Reading side-chain replacements in a minibinder against ADAM10

The binder covers a surface of ADAM10 (disintegrin and metalloproteinase domain-containing protein 10) made mostly of beta strands, bordered by loops and a little helix. Aromatic and aliphatic side chains mingle there with charged ones. All structures and binding outcomes here are computed predictions, not measurements.

Target sequence: MYLSSTSFSSQFNICQYGNPLNKYIRHYEGLSYNVDSLHQKHQRAKRAVSHEDQFLLLDFHAHGRQFNLRMKRDTSLFSDEFKVETSNKVLDYDTSHIYTGHIYGEEGSFSHGSVIDGRFEGFIQTRGGTFYIEPAERYIKDRILPFHSVIYHEDDIRNRSASYDFASQ

Starting sequence of the 76-residue binder: MRLRLEVPLPDDEEVRVTPTLNESDAKDRPGVGVTLNVDGYVIHFYYDLDTGTARALVRDLEEGKPSLKEVDVEID

Backbone model:
Amino acid sequence: MYLSSTSFSSQFNICQYGNPLNKYIRHYEGLSYNVDSLHQKHQRAKRAVSHEDQFLLLDFHAHGRQFNLRMKRDTSLFSDEFKVETSNKVLDYDTSHIYTGHIYGEEGSFSHGSVIDGRFEGFIQTRGGTFYIEPAERYIKDRILPFHSVIYHEDDIRNRSASYDFASQ
Amino acid sequence: MRLRLEVPLPDDEEVRVTPTLNESDAKDRPGVGVTLNVDGYVIHFYYDLDTGTARALVRDLEEGKPSLKEVDVEID
Repeated sequence: MYLSSTSFSSQFNICQYGNPLNKYIRHYEGLSYNVDSLHQKHQRAKRAVSHEDQFLLLDFHAHGRQFNLRMKRDTSLFSDEFKVETSNKVLDYDTSHIYTGHIYGEEGSFSHGSVIDGRFEGFIQTRGGTFYIEPAERYIKDRILPFHSVIYHEDDIRNRSASYDFASQ
Repeated sequence: MRLRLEVPLPDDEEVRVTPTLNESDAKDRPGVGVTLNVDGYVIHFYYDLDTGTARALVRDLEEGKPSLKEVDVEID
């Protein structure tokens, strides 16, 4: 009597396999949450004479967990004296889209980023490490995608320091 | 307090940001984040209020090469 196990769920395995984003990021997931909904939430937050009580809610599932983000505009941290400088110029940095917050139900979590055109770009610190969220078109430019953003974990970065050669593991 | 967070870029350039943090904000958060797109890089700064240290992920937009770096921190 033999137990035979097969990989007959290869359709799901293909959908669940790590997909390299490029040669430096070995695994990512796509995000397809409703951009119009998040855009309207952001526009509402801008119109409110906002105090700290207005949360922007963003919920999605990725990397085997739920992300229930609760964020506010970060207006007190970015005063008129806030500057972004390079070696040769001071940049005009628009802070009207900056949000900071946390994951509901996860103590010590931290999120920071921008909401532009209904898409969150930034990072989320969790007990399991840091996740980065970016527009998908920064990585994939030559085809139509079923997602608008990518999310990847810091551990999926193959070369995490300038002096580290990932090929020499 | 006013933070000065600075990270070098590969082309002998540097990026500096100067967020301001008052005592009320400090007690309600574990750190200070800044995410920006500048000079062909995306930079995610994080200053940890518990340790007083900062890190940045610097990603080249053309190749998409990430580099996780420690950040020079000054407090005014």

Each variant is made from the parent, the best design so far, and compared with it. Replacements are always in the binder.

Problem: What follows from E13->L in strand 2 together with L57->K in strand 5?

Solution: The variant is predicted to bind worse, so the parent stays. L13 cannot make the glutamate's hydrogen bond to target S87. K57 still lies against target Y132 and I157, but brings a charge to hydrophobic neighbours. Either change could be responsible.

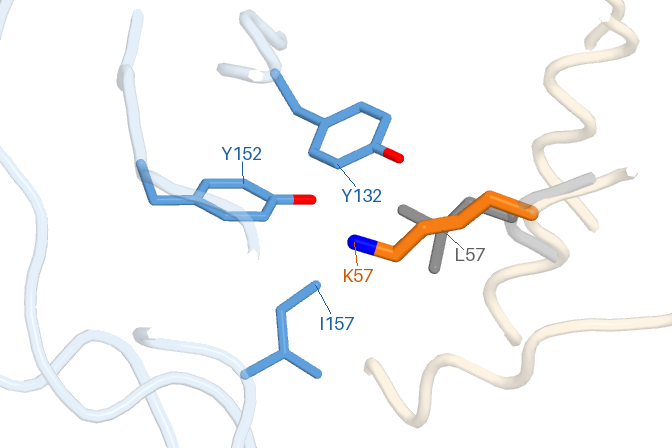
L57->K beside target Y132, Y152 and I157, with the old side chain gray, the new one orange and target residues blue. In every panel, a dashed line is a polar contact in that particular model; the text goes by what most predictions agree on, which may be fewer bonds.

Problem: How does the binder fare with V42->T in strand 4 and K65->E in strand 6?

Solution: It is predicted to bind better, and this variant becomes the parent. V42 only grazed target E121 and R138, whereas the similarly sized threonine has a hydroxyl and hydrogen-bonds to R138. E65 keeps the contact with target Y24 and adds N159. Binder N37 also gains hydrogen bonds to target E121 and R138. A better polar match is plausible, though the two replacements share the credit.

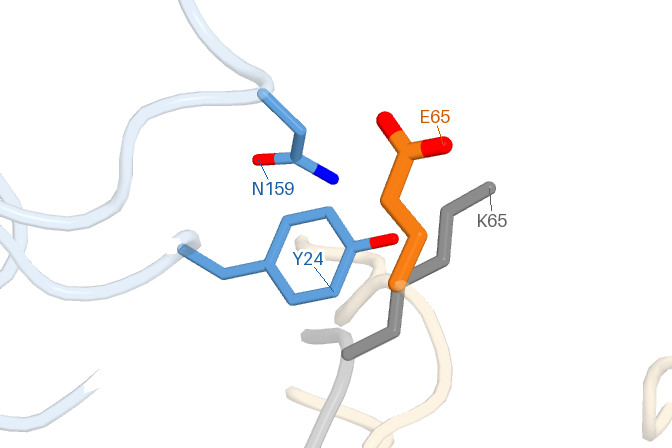
K65->E with target Y24 and N159.

Problem: What happens with G33->A in strand 3 and E63->T in a loop?

Solution: Predicted binding is far worse, and neither is kept. Position 63 hardly meets the target in either form. The new methyl of A33 presses on target H112 and F123, while binder V34 and T35 lose their backbone hydrogen bonds to H112. This suggests that the methyl displaces the strand.

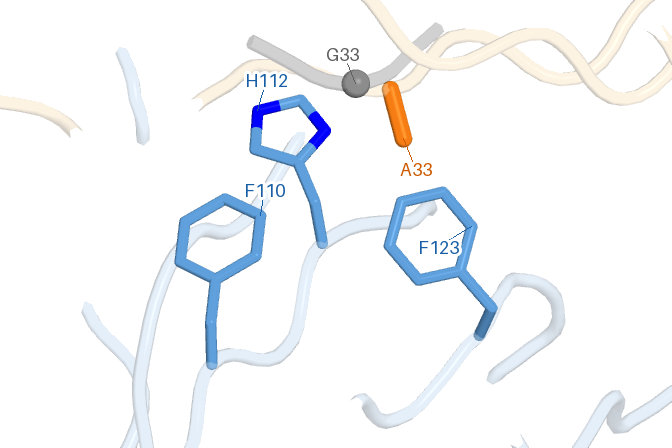
G33->A with target F110, H112 and F123.

Problem: What is the effect of L21->I in strand 2 with H44->F in strand 4?

Solution: This pair is predicted to bind worse and is dropped. I21 touches target L77 as leucine did. F44 retains the histidine's contacts with target G122, F123 and Y132, but its nonpolar ring cannot hydrogen-bond to target E134, a likely cost.

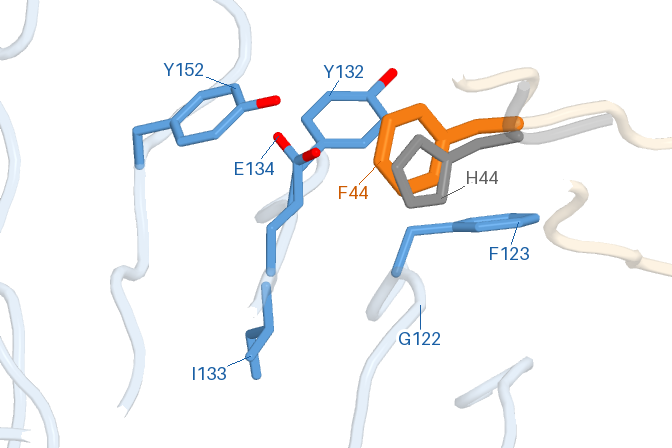
H44->F among target G122, F123, Y132 and E134.

Problem: How does G31->N, alone in strand 3, change things?

Solution: The variant is predicted to bind far worse and is discarded. Glycine only brushed target F110, and asparagine rests against it. Farther away, binder E14 loses its backbone pairing with target S87, and binder V17 leaves target V84. Perhaps the added bulk shifts the whole binder.

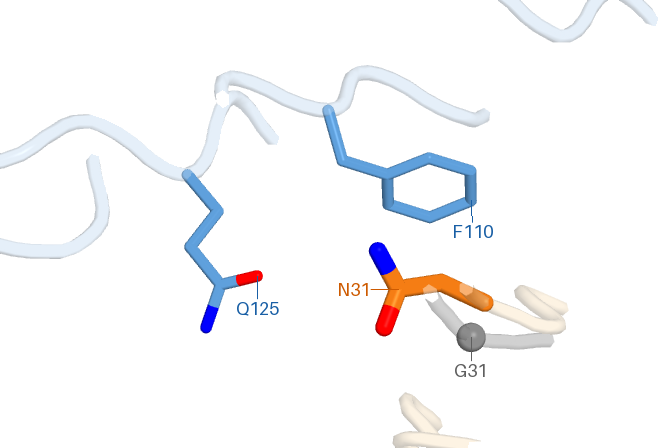
G31->N near target F110 and Q125.

Problem: What comes of E14->Y in strand 2 and T35->M in strand 3?

Solution: The parent stays, as the variant is predicted to bind worse. Y14 keeps backbone pairing with target S87 and adds contact with T86. The longer M35 lies against target E121 instead of G122, keeping its backbone hydrogen bond to target Y93 but losing the one to H112. Methionine may fit poorly, but its effect is not isolated.

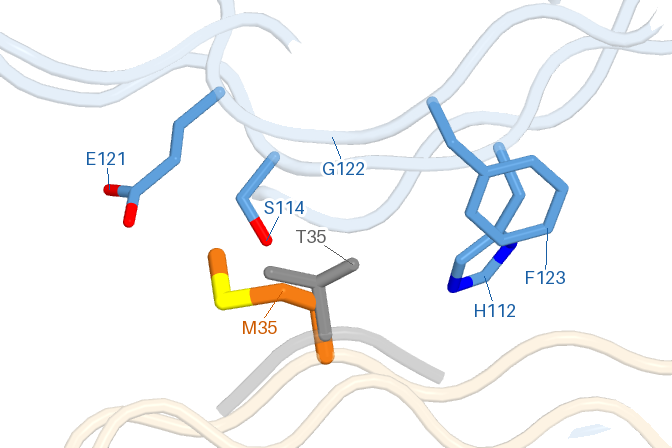
T35->M with target H112, E121 and G122.

Problem: What do E13->N and E14->M, neighbours in strand 2, do together?

Solution: Predicted binding is about the same, and the parent is retained. N13 still hydrogen-bonds to target S87, though no longer to N88. M14 meets target T86 and keeps a backbone hydrogen bond to S87. Neither negative charge appears essential.

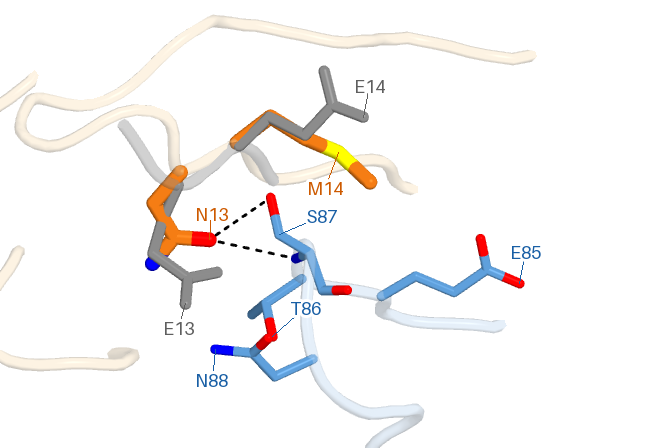
E13->N and E14->M along target E85, T86, S87 and N88.

Problem: How do V34->L in strand 3 and P66->Y in strand 6 fare?

Solution: Together they are predicted to bind worse and are not carried forward. Y66 keeps the proline's contacts with target Y24 and I157, reaches I25, and hydrogen-bonds to Y139 and Y152. L34, however, loses target F82 and the backbone hydrogen bond to H112, retaining F78. Leucine may be too bulky, or losing proline's rigidity may outweigh the new contacts.

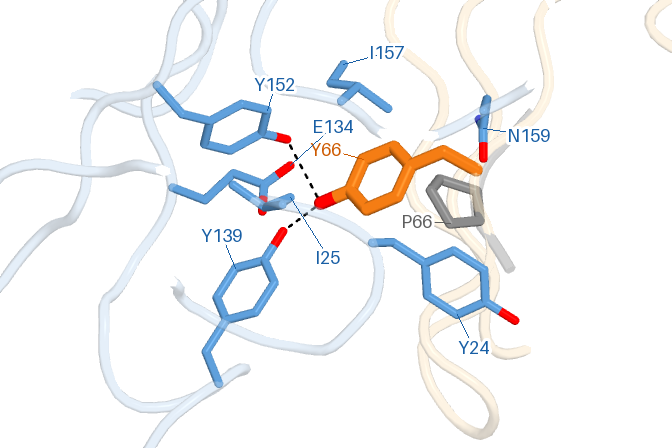
P66->Y among target Y24, I25, Y139, Y152 and I157.

Problem: What happens with T35->V alone in strand 3?

Solution: Far worse binding is predicted, so threonine stays. Valine swaps the hydroxyl for a methyl. Like methionine, it meets target E121 instead of G122 and loses the backbone hydrogen bond to H112. With size almost unchanged, polarity is the likely issue.

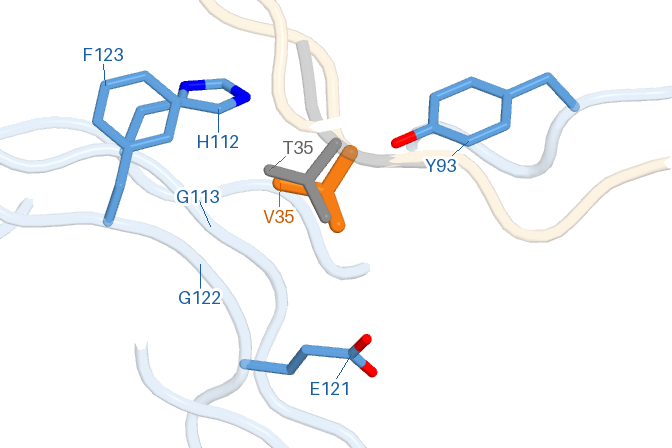
T35->V with target Y93, H112, E121 and G122.

Problem: What does E65->V do in strand 6?

Solution: It is predicted to bind far worse and is set aside. Valine still touches target Y24 but no longer N159, and distant binder E14 loses its hold on target S87. A longer, polar side chain may suit the site, though the local contacts hardly explain so large a drop.

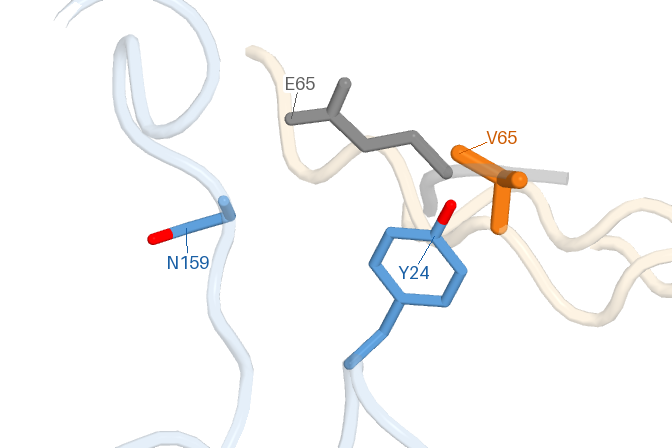
E65->V with target Y24 and N159.

Problem: What results from T18->W in strand 2 with F45->Y in strand 4?

Solution: The prediction is far worse binding, and both are dropped. Position 45 only skims target F123 either way. W18 keeps backbone pairing with target K83 but loses the threonine's additional hydrogen bond to that backbone. It lies across target K83 and E85, and binder R16 loses its salt bridge to E85, possibly crowded out by the large ring.

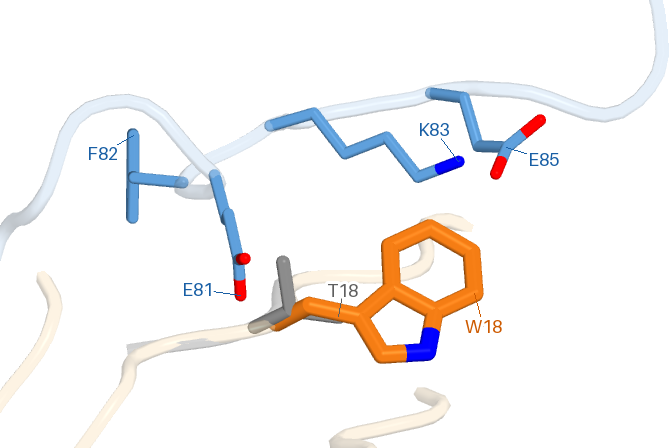
T18->W with target E81, F82, K83 and E85.

Problem: How does the binder respond to R59->V in strand 5?

Solution: It is predicted to bind better, making this the new parent. Arginine formed a salt bridge with target E134 and a hydrogen bond with Y139, both of which valine only grazes. Nearby, binder L57 gains target Y152, P66 gains target I25, and G64 regains a backbone hydrogen bond to target N22. The smaller residue probably lets this region settle closer, which seems worth more than the salt bridge.

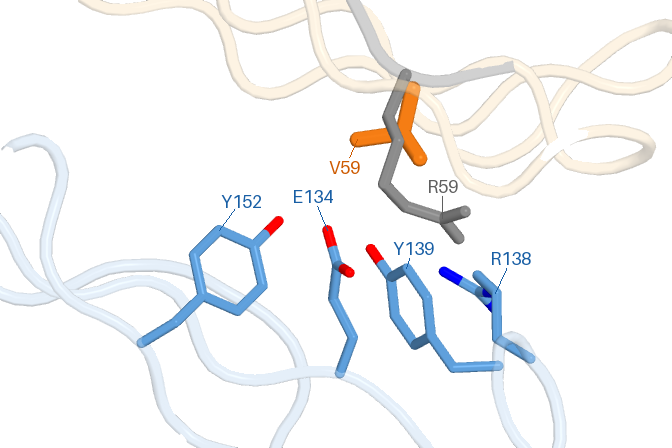
R59->V with target E134, R138, Y139 and Y152.

Problem: What happens when G33->A in strand 3 is paired with R55->K in strand 5?

Solution: The variant is predicted to bind far worse, leaving the parent in place. K55 loses the arginine's salt bridge to target E154 and finds no lasting partner. A33 again presses on target H112 and F123, and binder positions 33 to 35 lose their backbone hydrogen bonds to H112. The repeated pattern points to alanine, although it is never tested alone.

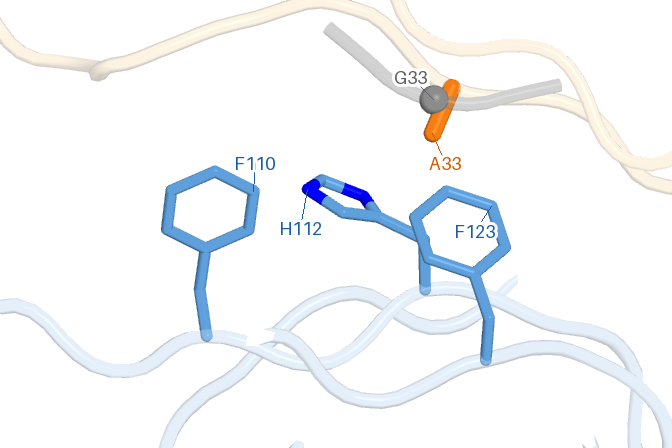
G33->A beside target F110, H112 and F123.

Problem: What is the outcome of P19->M in strand 2 with V34->A in strand 3?

Solution: Better binding is predicted, and both pass into the parent. M19 covers target L77 and F82, as proline did. A34 meets target F78 instead of F82 and gives up the backbone hydrogen bond to H112. Binder L36 now reaches target F82, and binder T20 and N37 gain hydrogen bonds to target E81 and Y93, respectively. A flexible methionine and a small alanine may let this hydrophobic patch repack, but their contributions cannot be separated.

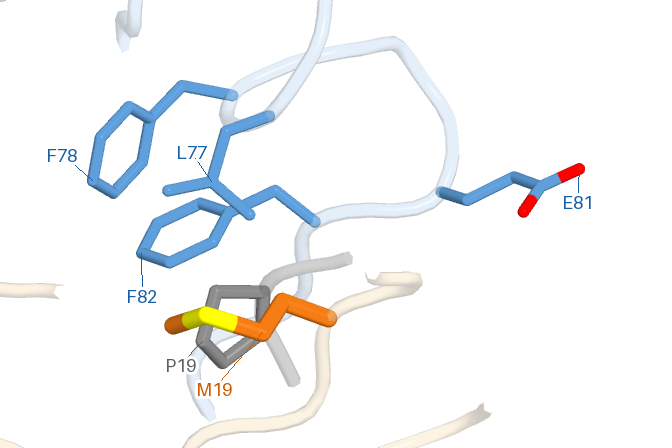
P19->M with target L77, F78, E81 and F82.

Problem: What do L36->Q in strand 3 and Y46->M in strand 4 bring?

Solution: They are predicted to bind far worse and are not kept. Q36 loses target F82 and puts a polar amide against V84 and Y93. M46 keeps target F123 but trades H112 and Q125 for Y132. Both the polarity at 36 and the missing ring at 46 could hurt.

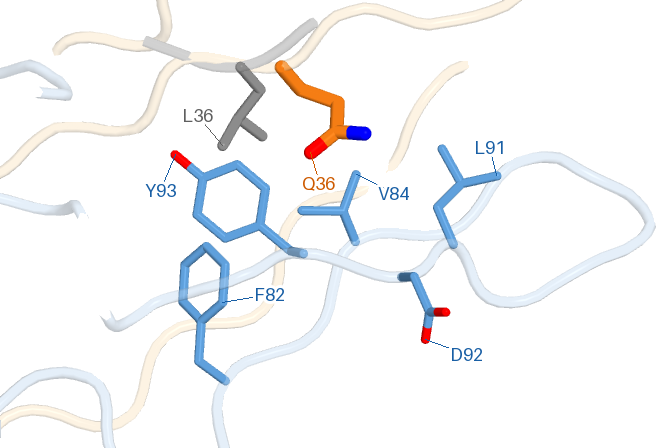
L36->Q among target F82, V84, L91 and Y93.

Problem: How do T35->I in strand 3 and E65->Q in strand 6 compare with the parent?

Solution: Predicted binding is far worse, so the parent stands. Q65 touches target Y24 just as glutamate does, but lacks the charge. I35 keeps target E121 and exchanges G122 for G113, while binder M19 and A34 lose target L77 and F78, respectively. Another nonpolar residue at 35 is a reasonable suspect, without clearing glutamine.

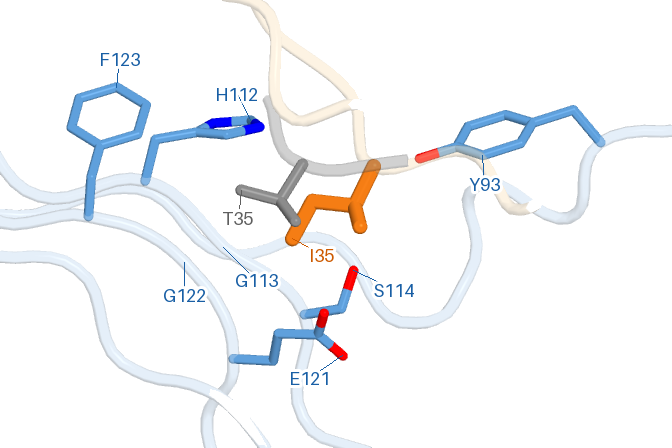
T35->I with target Y93, G113, E121 and G122.

Problem: What follows from T35->S in strand 3 with R55->K in strand 5?

Solution: Predicted binding is essentially unchanged, and the parent stays. S35 touches target E121 and G122 more lightly than threonine but keeps a hydroxyl, supporting a preference for small polar residues. In this parent R55 only brushes target Q125, so lysine has little to lose.

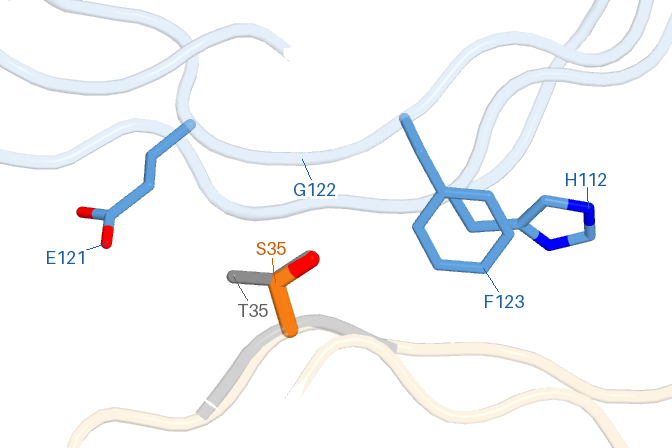
T35->S with target H112, E121, G122 and F123.

The best design carries P19->M, V34->A, V42->T, R59->V and K65->E. It is predicted to bind far better than the start, with a confidently modelled interface.

Final sequence: MRLRLEVPLPDDEEVRVTMTLNESDAKDRPGVGATLNVDGYTIHFYYDLDTGTARALVVDLEEGEPSLKEVDVEID

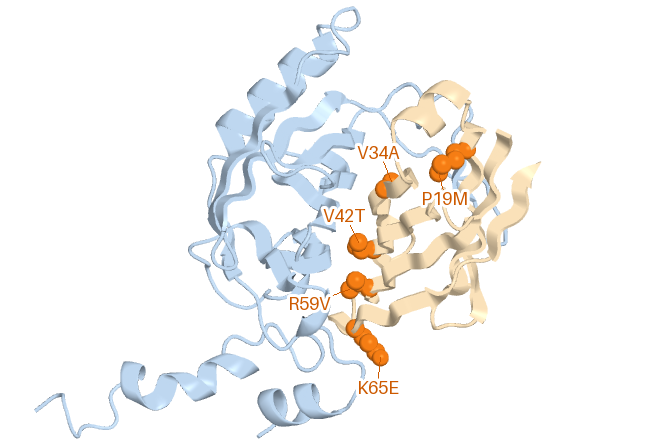
The final complex, with the target pale blue, the binder pale orange and side chains that differ from the start as orange spheres.

The predictions favor a binder whose strand 2 pairs with the target's backbone, through R16 and T18 opposite target E85 and K83. Hydrophobic binder residues M19, L21, V32, A34, L36 and V38 cover target L77, F78, F82, V84, L91 and Y93. Binder H44 and Y46 lay rings against target F123, and binder L57 and P66 cover target I157.

Favored polar partners are binder T42 and N37 for target R138, and H44 for target E134. The predictions also prefer glycine at binder position 31 and probably 33, a small hydroxyl-bearing residue at 35, valine over arginine at 59, and glutamate over valine at 65. They argue against added bulk at 31 and 33 and nonpolar residues at 35. Less certainly, since these come only in paired replacements, they discourage large residues at 18 and 34 and polar or charged ones at 36 and 57.